# Designing a helical minibinder against a LemA family protein

The target is a LemA family protein from Syntrophomonadaceae, or possibly a single domain of it. Its binding site is largely helical and joins two stretches of the chain, both rich in aromatic and aliphatic side chains, with a few charged residues among them.

Target sequence: MNTMIAWVTSTISTAAFLLLWFWVVRRELRGRKDTVNSARSQLAVSRKKHMKARDGPEEMDAQCILERSRDIYRQSVALYNQTLQKPWNRIPGFLMGFRDLSKGDDA

Starting minibinder, 89 residues: SSEEEAIKFILDTFKEFEKEYPEMYNDIVKIAKKGVKEGMSMEDILKEKDKVLKKYRPDADPEEGLQMSLFLTALLLFLLAEFEKEANQ

Folding the sequences together gives this model.
């Protein structure tokens, strides 16, 4: 009976399609989140250098670096959130456990 | 249940897509309706979907284009199932 073959073929094709879709979305979201994590680490370094330079001759230079690092971090978070919120990424992303990052991480 | 929550989330995402991209969504709905009415093969339905994606996003980055194409296929499968159910009532 060709009905059984049609059901098996359809199930396999659907599973393969979902696996491809989820894999493609996962790869992009992981890349975006790795960029956020790198920018967070660089921001932490810049904060430490600014604290060490406080009240010294290099305070203004350290402050400029800190503000640039903070802006880069904010941009990386925004890009990750924007990518996750697109409809074609939202379904696989949320089902795989990706979530929006809080603005509180900026503060 | 977690299954019901996932299904609701998927349906809500299709509603968000309709709000954000109404022209593309409506063209996909037309393909699904035509597919059910005329008994189109899945191959022909997917060819029509690819034309819609090309119409609205001809310059899409290849990776985003693939993501969108897979999403539109999922939406088409949902709509085909819905319209088949209505046709059998």
């Amino acid at each position: 009976m060709n009905t059984m073959i049609a059901w098996v073929t359809s199930t396999i094709s659907t599973a393969a399609f979902l696996l491809l879709w989820f894999w493609v979305v996962r790869r992009e979201l992981r890349g975006r989140k790795d960029t956020v994590n790198s920018a967070r680490s660089q921001l932490a370094v810049s904060r430490k250098k600014h604290m060490k330079a406080r009240d010294g001759p290099e305070e203004m230079d350290a402050q400029c670096i800190l503000e640039r690092s903070r802006d880069i971090y904010r941009q990386s978070v925004a890009l990750y959130n924007q990518t996750l919120q697109k409809p074609w990424n939202r379904i696989p992303g949320f089902l795989m456990g990706f979530r929006d990052l809080s603005k509180g991480d900026d503060a | 249940s977690s299954e019901e929550e996932a299904i609701k989330f998927i349906l809500d995402t299709f509603k968000e897509f309709e709000k954000e991209y109404p022209e593309m969504y409506n063209d996909i709905v037309k393909i699904a309706k035509k597919g059910v009415k005329e008994g189109m093969s899945m191959e022909d339905i997917l060819k029509e979907k690819d034309k819609v994606l090309k119409k609205y996003r001809p310059d899409a980055d290849p990776e985003e284009g693939l993501q969108m194409s897979l999403f539109l296929t999922a939406l088409l499968l949902f709509l085909l199932a819905e319209f088949e159910k209505e046709a059998n009532q």

All structures and binding changes described here come from computational modelling, and none is measured. Each mutant is compared with the baseline from which it is made, the best design up to that point. Mutations always belong to the binder, which initially meets the target through helices 1 and 4.

## Helix 4 and the target's aromatic residues

Following Ala6→Gln + Gln67→Asn + Leu70→Ile + Phe71→Ile, the design is predicted to bind far more weakly. No reliable complex emerges, so only the old contacts offer clues. Binder Gln67 hydrogen-bonds to target Glu28, while Leu70 and Phe71 together cover a hydrophobic surface that includes target Trp21 and Trp88. A shorter amide and two β-branched side chains may fail to reach these partners.

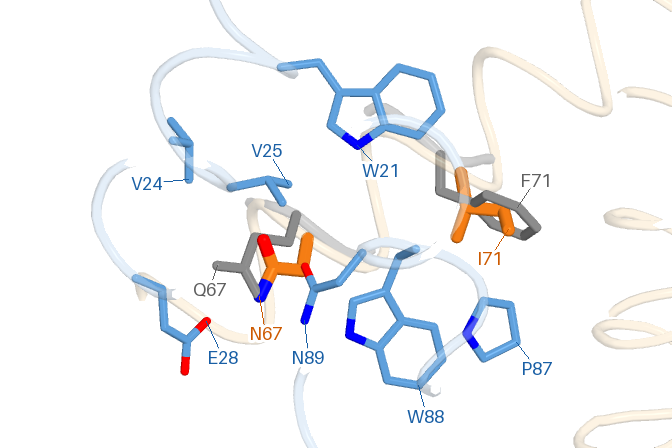
Gln67→Asn and Phe71→Ile are laid onto the earlier pose, with old side chains gray, new ones orange and target residues, including Trp21, Glu28 and Trp88, blue. The close-ups each come from a single predicted structure, whose polar contacts are dashed; the description keeps to bonds found in a majority of the models.

The predicted interface for Glu63→Tyr + Ala74→Trp is much worse than that of the baseline, and its geometry is uncertain. The first mutation removes the charge that pairs with target Arg27. The second puts a bulky indole where a methyl group meets target Trp21, plausibly crowding the interface.

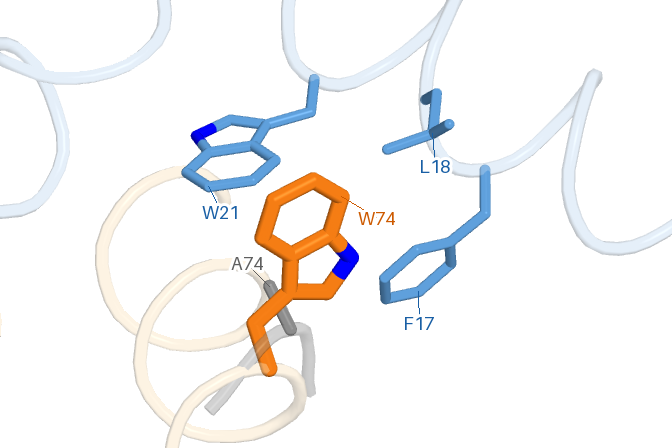
Ala74→Trp is shown beside target Phe17, Leu18 and Trp21.

Ser2→Asp + Thr13→Gly + Gln67→Lys + Thr73→Phe is computed to be strongly affinity-reducing. Lys67 forms a salt bridge with target Glu28, and Phe73 retains the contact with target Phe17. However, binder Glu64 now lies near the like-charged target Glu28, binder Leu66 leaves target Val24, and Gly13 gives up most of the threonine's packing. A new salt bridge evidently does not guarantee a better interface.

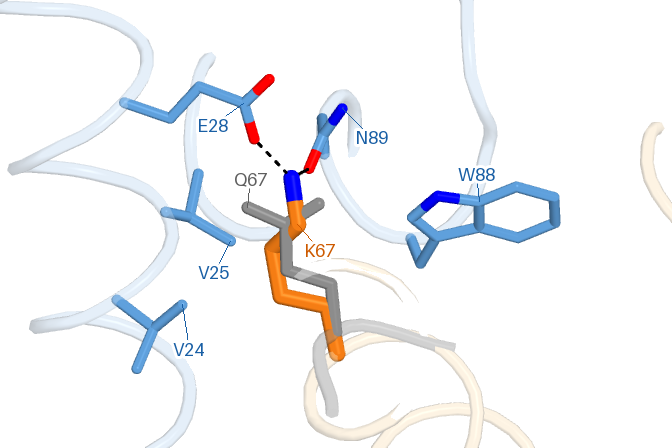
Gln67→Lys is shown among target Val24, Glu28, Trp88 and Asn89.

## Helix 1 and the middle of helix 4

The predicted consequence of Ala6→Ile + Thr13→Gly is strengthened binding, and both mutations enter the baseline. Ile6 only grazes target Leu95, as alanine does, and Gly13 loses close contact with target Pro87, Arg90 and Ile91. The benefit may therefore be indirect: binder Phe9 shifts from target Arg90 to Ile91 and Leu95, hydrophobic partners that suit its ring.

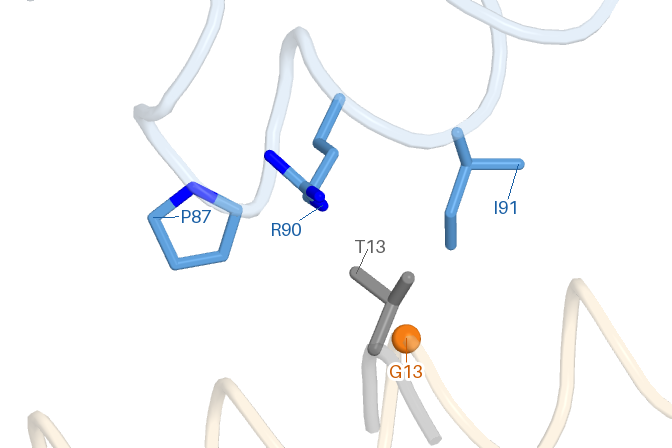
Thr13→Gly is shown opposite target Pro87, Arg90 and Ile91.

If Leu70→Gly + Ala74→Leu is built into this new baseline, the target is expected to find it about as tight a partner, and the pair is not adopted. Gly70 surrenders the leucine's packing against target Phe17, Leu20, Trp21 and Val24. Leu74 rests on target Trp21, however, and binder Leu66 picks up target Leu20 and Trp21, which suggests that neighbours compensate for the missing side chain.

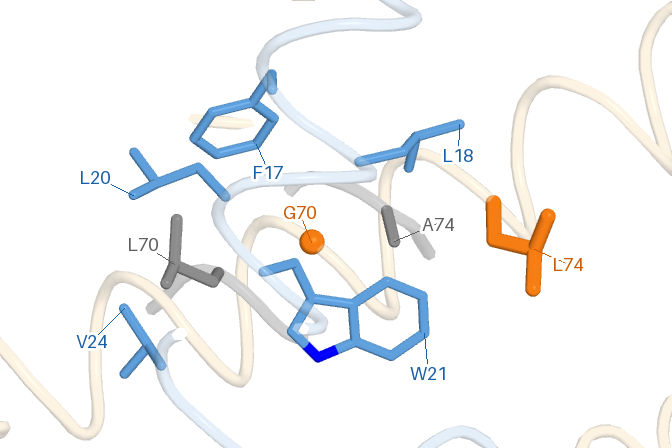
Leu70→Gly and Ala74→Leu are shown with target Phe17, Leu20, Trp21 and Val24.

The binder with Phe17→Met + Thr73→Asn is predicted to fall far short of the baseline. Met17 keeps target Pro87 and adds Trp88, while Asn73 still meets target Phe17, so the contacts do not readily explain the loss. Asparagine's low helix propensity could contribute.

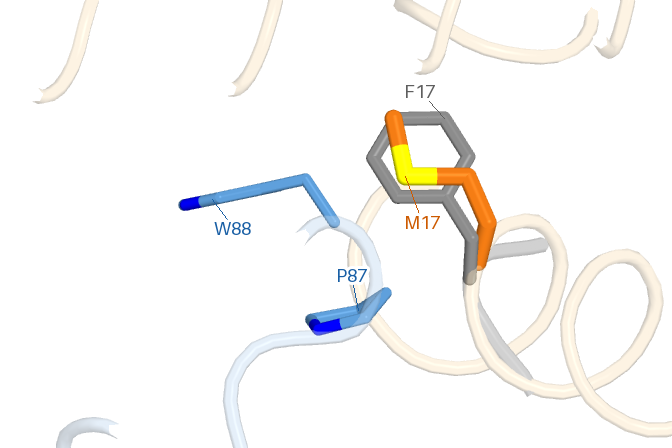
Binder Phe17→Met is shown beside target Pro87 and Trp88.

## The polar rim and target Trp88

Following Glu16→Leu + Glu20→Gln + Arg57→His + Glu63→Gln, modelled binding is weaker. Two salt bridges disappear, from binder Glu16 to target Arg90 and from binder Glu63 to target Arg27. Leu16 and Gln20 both settle against target Pro87, but this packing apparently cannot make up for the other changes.

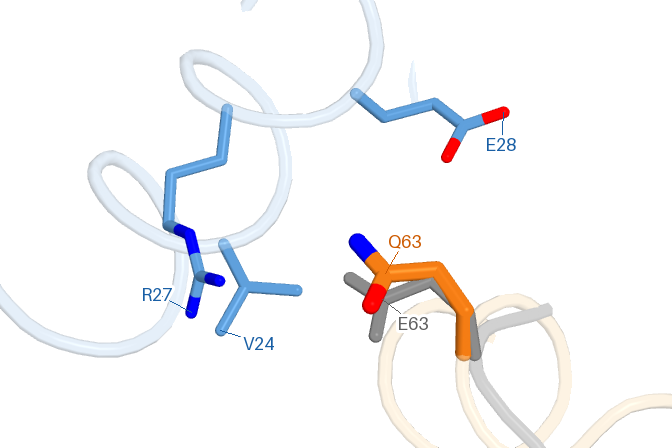
Glu63→Gln is shown near target Val24, Arg27 and Glu28.

The computed interface for Glu3→Pro + Met68→Gln is about equal to that of the baseline, which stays in place. Position 3 has no persistent contact with the target in either form. Gln68 lies against target Trp88 just as methionine does, suggesting that a flexible polar side chain of similar length can serve here.

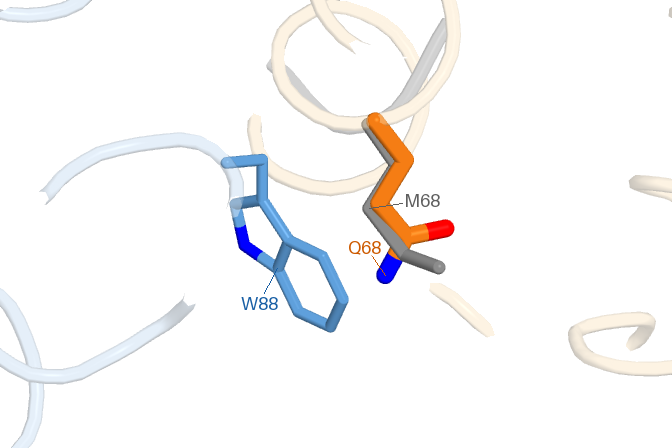
Met68→Gln is shown against target Trp88.

## The surface around target Trp21

Gly13→Thr + Arg57→Met + Leu70→Gly + Thr73→Ile is predicted to be affinity-reducing. Thr13 regains target Pro87 and Ile91, and Ile73 reaches target Leu18 as well as Phe17. Against this, binder Phe9 loses target Leu95, and Gly70 again withdraws a broad hydrophobic contact. This time there is no leucine at position 74, so the vacated space may be poorly filled.

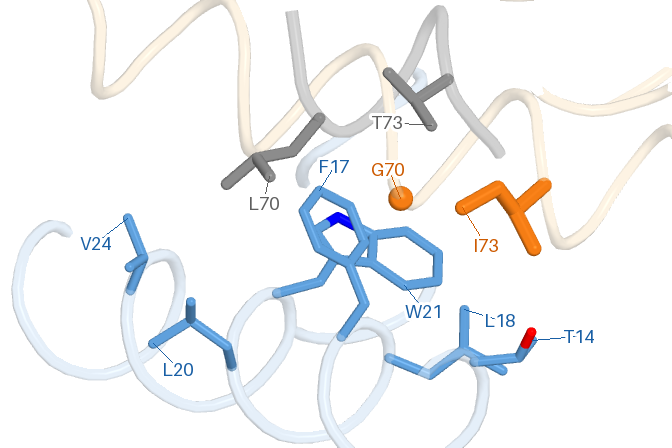
Leu70→Gly and Thr73→Ile are shown with target Phe17, Leu18, Leu20 and Trp21.

The expected consequence of Glu64→Leu + Gln67→Phe is greatly weakened binding, with no dependable placement of the binder. In the baseline, Glu64 lies on target Trp88, and Gln67 touches target Glu28 and hydrogen-bonds to Asn89. Hydrophobic replacements probably leave such polar target groups without suitable partners.

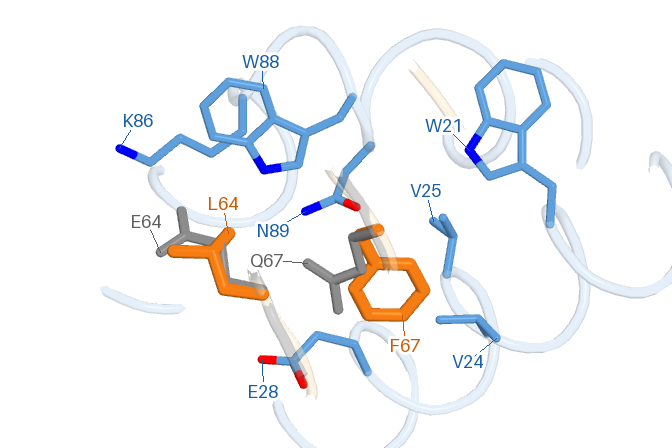
Gln67→Phe and Glu64→Leu are laid onto the earlier pose near target Glu28, Lys86, Trp88 and Asn89.

If Leu70→Arg + Leu77→Phe is introduced, the binder is predicted to become a far looser partner. The model settles on no convincing complex. Both leucines originally touch target Phe17, and Leu70 also meets target Leu20, Trp21 and Val24. Burying a charge on this nonpolar surface is likely to be costly, although the larger ring at position 77 may share responsibility.

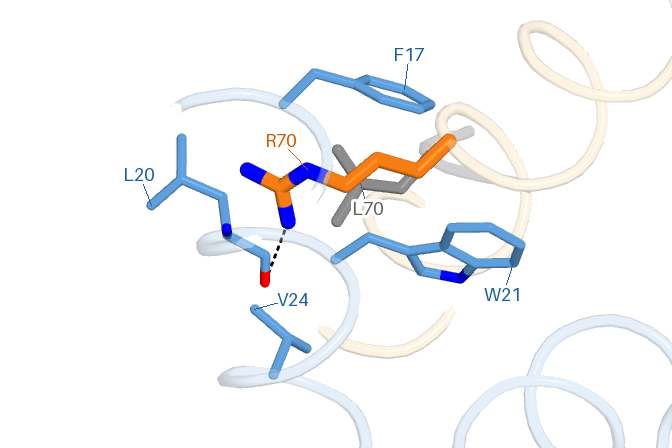
Leu70→Arg is shown facing target Phe17, Leu20, Trp21 and Val24.

The binder with Gly13→Val + Glu63→Val + Leu70→Gly + Ala74→Leu is predicted to outbind the baseline and replaces it, carrying all four mutations forward with Ile6. Val13 fits against target Pro87 and Ile91, and Leu74 spans target Trp21 and Ile91, linking the two stretches of the site. Val63 gives up the salt bridge to target Arg27 but also removes a negative charge near target Glu28, while binder Glu64 pairs with target Lys86. Since the mutations at 70 and 74 are neutral as a pair, the gain probably depends on one or both valines, perhaps in cooperation with that pair.

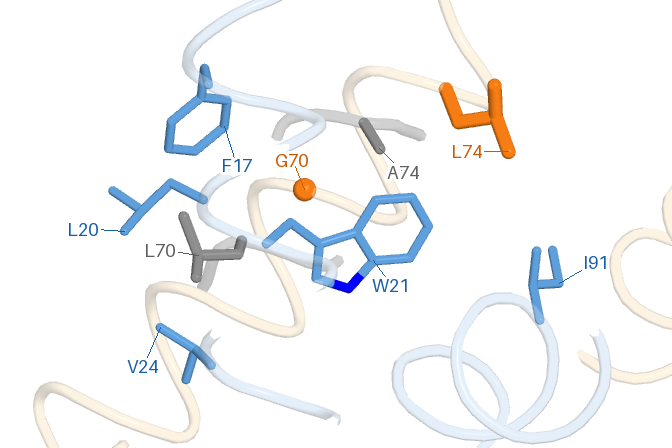
Leu70→Gly and Ala74→Leu are shown with target Phe17, Trp21, Val24 and Ile91.

## The N-terminal turns of helix 4

Following Phe14→Val + Glu64→Gln + Gln67→Ile + Leu77→Lys, predicted binding is much weaker, and the bound arrangement is unresolved. Baseline Gln67 hydrogen-bonds to target Glu28 and Asn89, which an isoleucine side chain cannot do, and Gln64 cannot keep the salt bridge to target Lys86. Binder Phe14 and Leu77 only brush the target, so any effect of replacing them may act through the binder's own fold.

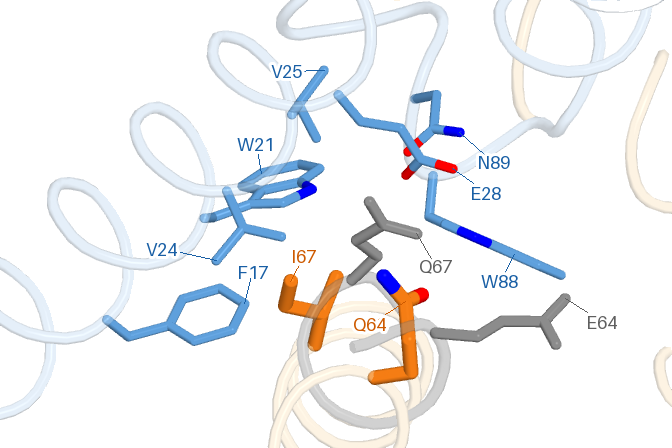
Gln67→Ile and Glu64→Gln are shown near target Trp21, Glu28, Trp88 and Asn89.

The modelled interface for Leu66→Met + Gln67→Trp is far poorer than that of the baseline, and the new contacts cannot be assigned with confidence. Leu66 originally covers target Leu20, Trp21 and Val24, while Gln67 sits among target Val24, Val25 and Trp88. An indole is probably too large for that space and unable to reproduce the amide's hydrogen bonds.

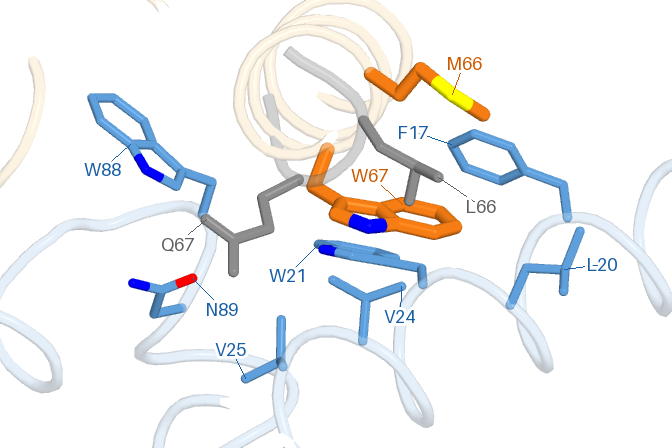
Gln67→Trp and Leu66→Met are shown with target Leu20, Trp21, Val24 and Trp88.

Val63→Trp + Met68→Trp is computed to be sharply affinity-reducing. Both rings find partners, Trp63 on target Val24 and Trp68 on target Trp88. Yet binder Glu64 loses its hold on target Lys86 and Trp88, and binder Gln67 leaves target Val25. The added bulk seems to displace useful interactions nearby.

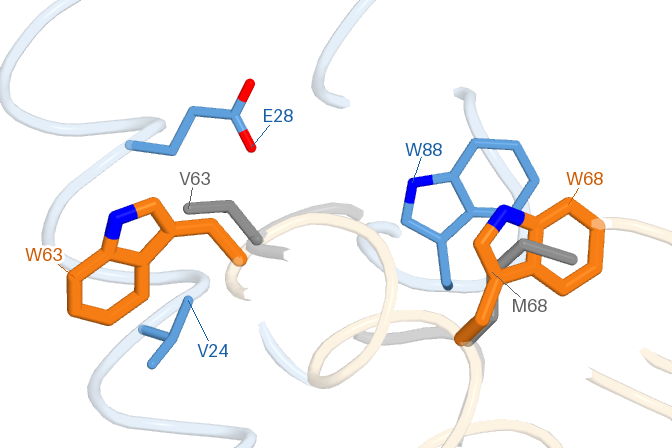
Val63→Trp and Met68→Trp are shown beside target Val24, Glu28 and Trp88.

The predicted consequence of Tyr21→Thr + Leu46→Met + Leu66→Phe + Gln67→Glu is roughly preserved binding, so the baseline stands. Glu67, nearly identical to glutamine in shape, retains its packing and a backbone hydrogen bond with target Trp21, although it brings a like charge near target Glu28. Thr21 and Met46 make no lasting target contact. Phe66 extends to target Phe17 and binder Glu16 pairs with target Arg90, possibly offsetting these costs.

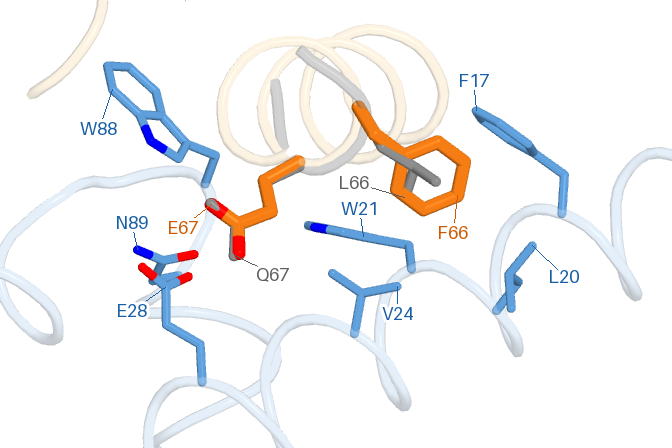
Gln67→Glu and Leu66→Phe are shown among target Phe17, Trp21, Glu28 and Trp88.

## The patch around target Pro87 and Ile91

If Val13→Phe + Ser69→Leu is introduced, the target is expected to find the binder a looser partner. Phe13 meets target Arg90 in place of Pro87 and keeps Ile91, while binder Phe9 loses target Arg90 and Ile91. The two rings may be competing for one surface. Leu69 simply retains the serine's contact with target Phe17.

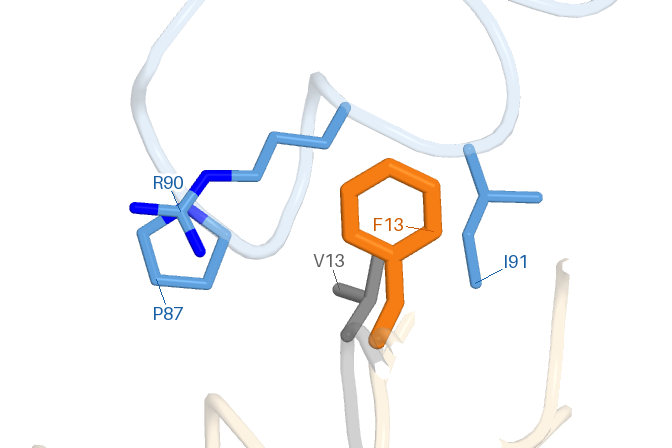
Val13→Phe is shown opposite target Pro87, Arg90 and Ile91.

The binder with Met42→Lys + Phe71→Trp is predicted to underperform the baseline. Lys42, on helix 3, gains a hydrogen bond to target Thr14, and Trp71 keeps the phenylalanine's partners, target Trp21, Pro87, Trp88 and Ile91. The contacts explain little, though a lost hydrogen bond between binder Gln67 and target Asn89 hints that the larger ring disturbs its neighbour.

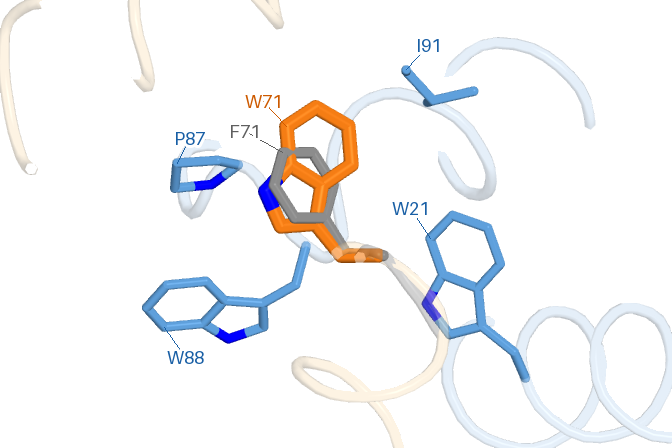
Phe71→Trp is shown among target Trp21, Pro87, Trp88 and Ile91.

Following Met68→Lys + Phe71→Gln + Thr73→Asp + Leu74→Glu, computed binding is far weaker, and no trustworthy complex is obtained. The original side chains together cover target Leu18, Trp21, Pro87, Trp88 and Ile91. Three charges and an amide would have to shed water to meet this nonpolar surface, presumably with little in return.

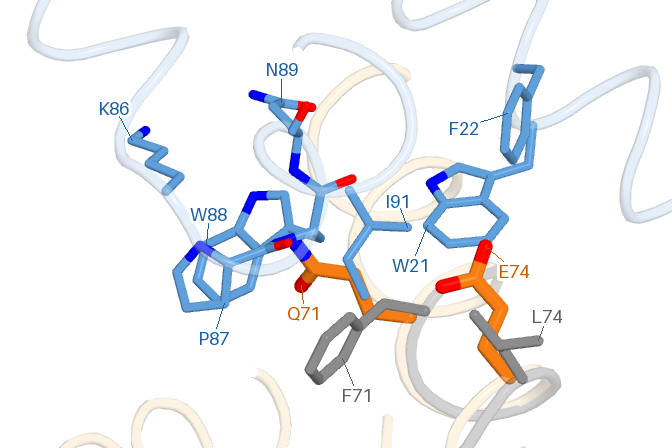
Phe71→Gln and Leu74→Glu are laid onto the earlier pose near target Trp21, Pro87, Trp88 and Ile91.

## The interface as a whole

The best design differs from the start by Ala6→Ile + Thr13→Val + Glu63→Val + Leu70→Gly + Ala74→Leu. It is predicted to bind far better than the starting minibinder, and its interface is modelled with confidence.

Final sequence: SSEEEIIKFILDVFKEFEKEYPEMYNDIVKIAKKGVKEGMSMEDILKEKDKVLKKYRPDADPVEGLQMSGFLTLLLLFLLAEFEKEANQ

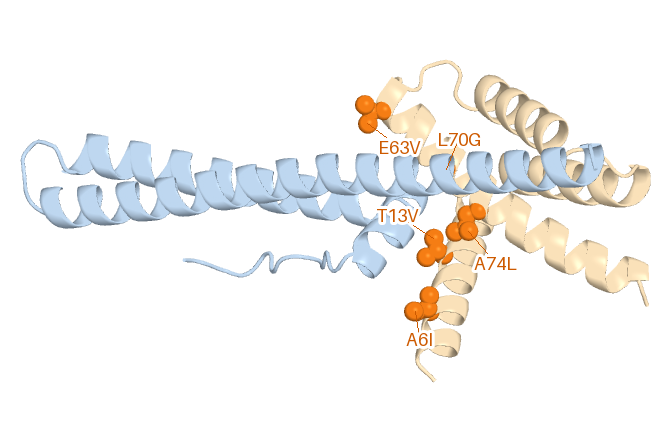
The whole final complex is shown with the target pale blue, the binder pale orange and the side chains that differ from the start as orange spheres.

The predictions favor a closely fitted hydrophobic face over target Trp21, Pro87, Trp88 and Ile91. On binder helix 4, Phe71 touches all four, supported by leucine at 74 combined with glycine at 70. Position 66 accepts leucine or phenylalanine, and position 68 methionine or glutamine. On helix 1, the preferred arrangement is a compact valine at 13, with Ile6, Phe9, Ile10 and binder Phe17 covering the target surface from Pro87 to Leu95.

Among the polar contacts, the predictions favor glutamine at binder position 67, bonded to target Glu28 and Asn89, and glutamate at 64, paired with target Lys86. Of the replacements for Gln67, only the similarly shaped glutamate appears in a mutant that holds its ground, and every mutant that alters Phe71 or Thr73 fares worse. Because the mutations come in groups, these preferences remain inferences. With that reservation, the predictions argue against charges at binder positions 70 and 74, a polar side chain at 71, and large aromatic rings at 13, 63, 67, 68 and 74.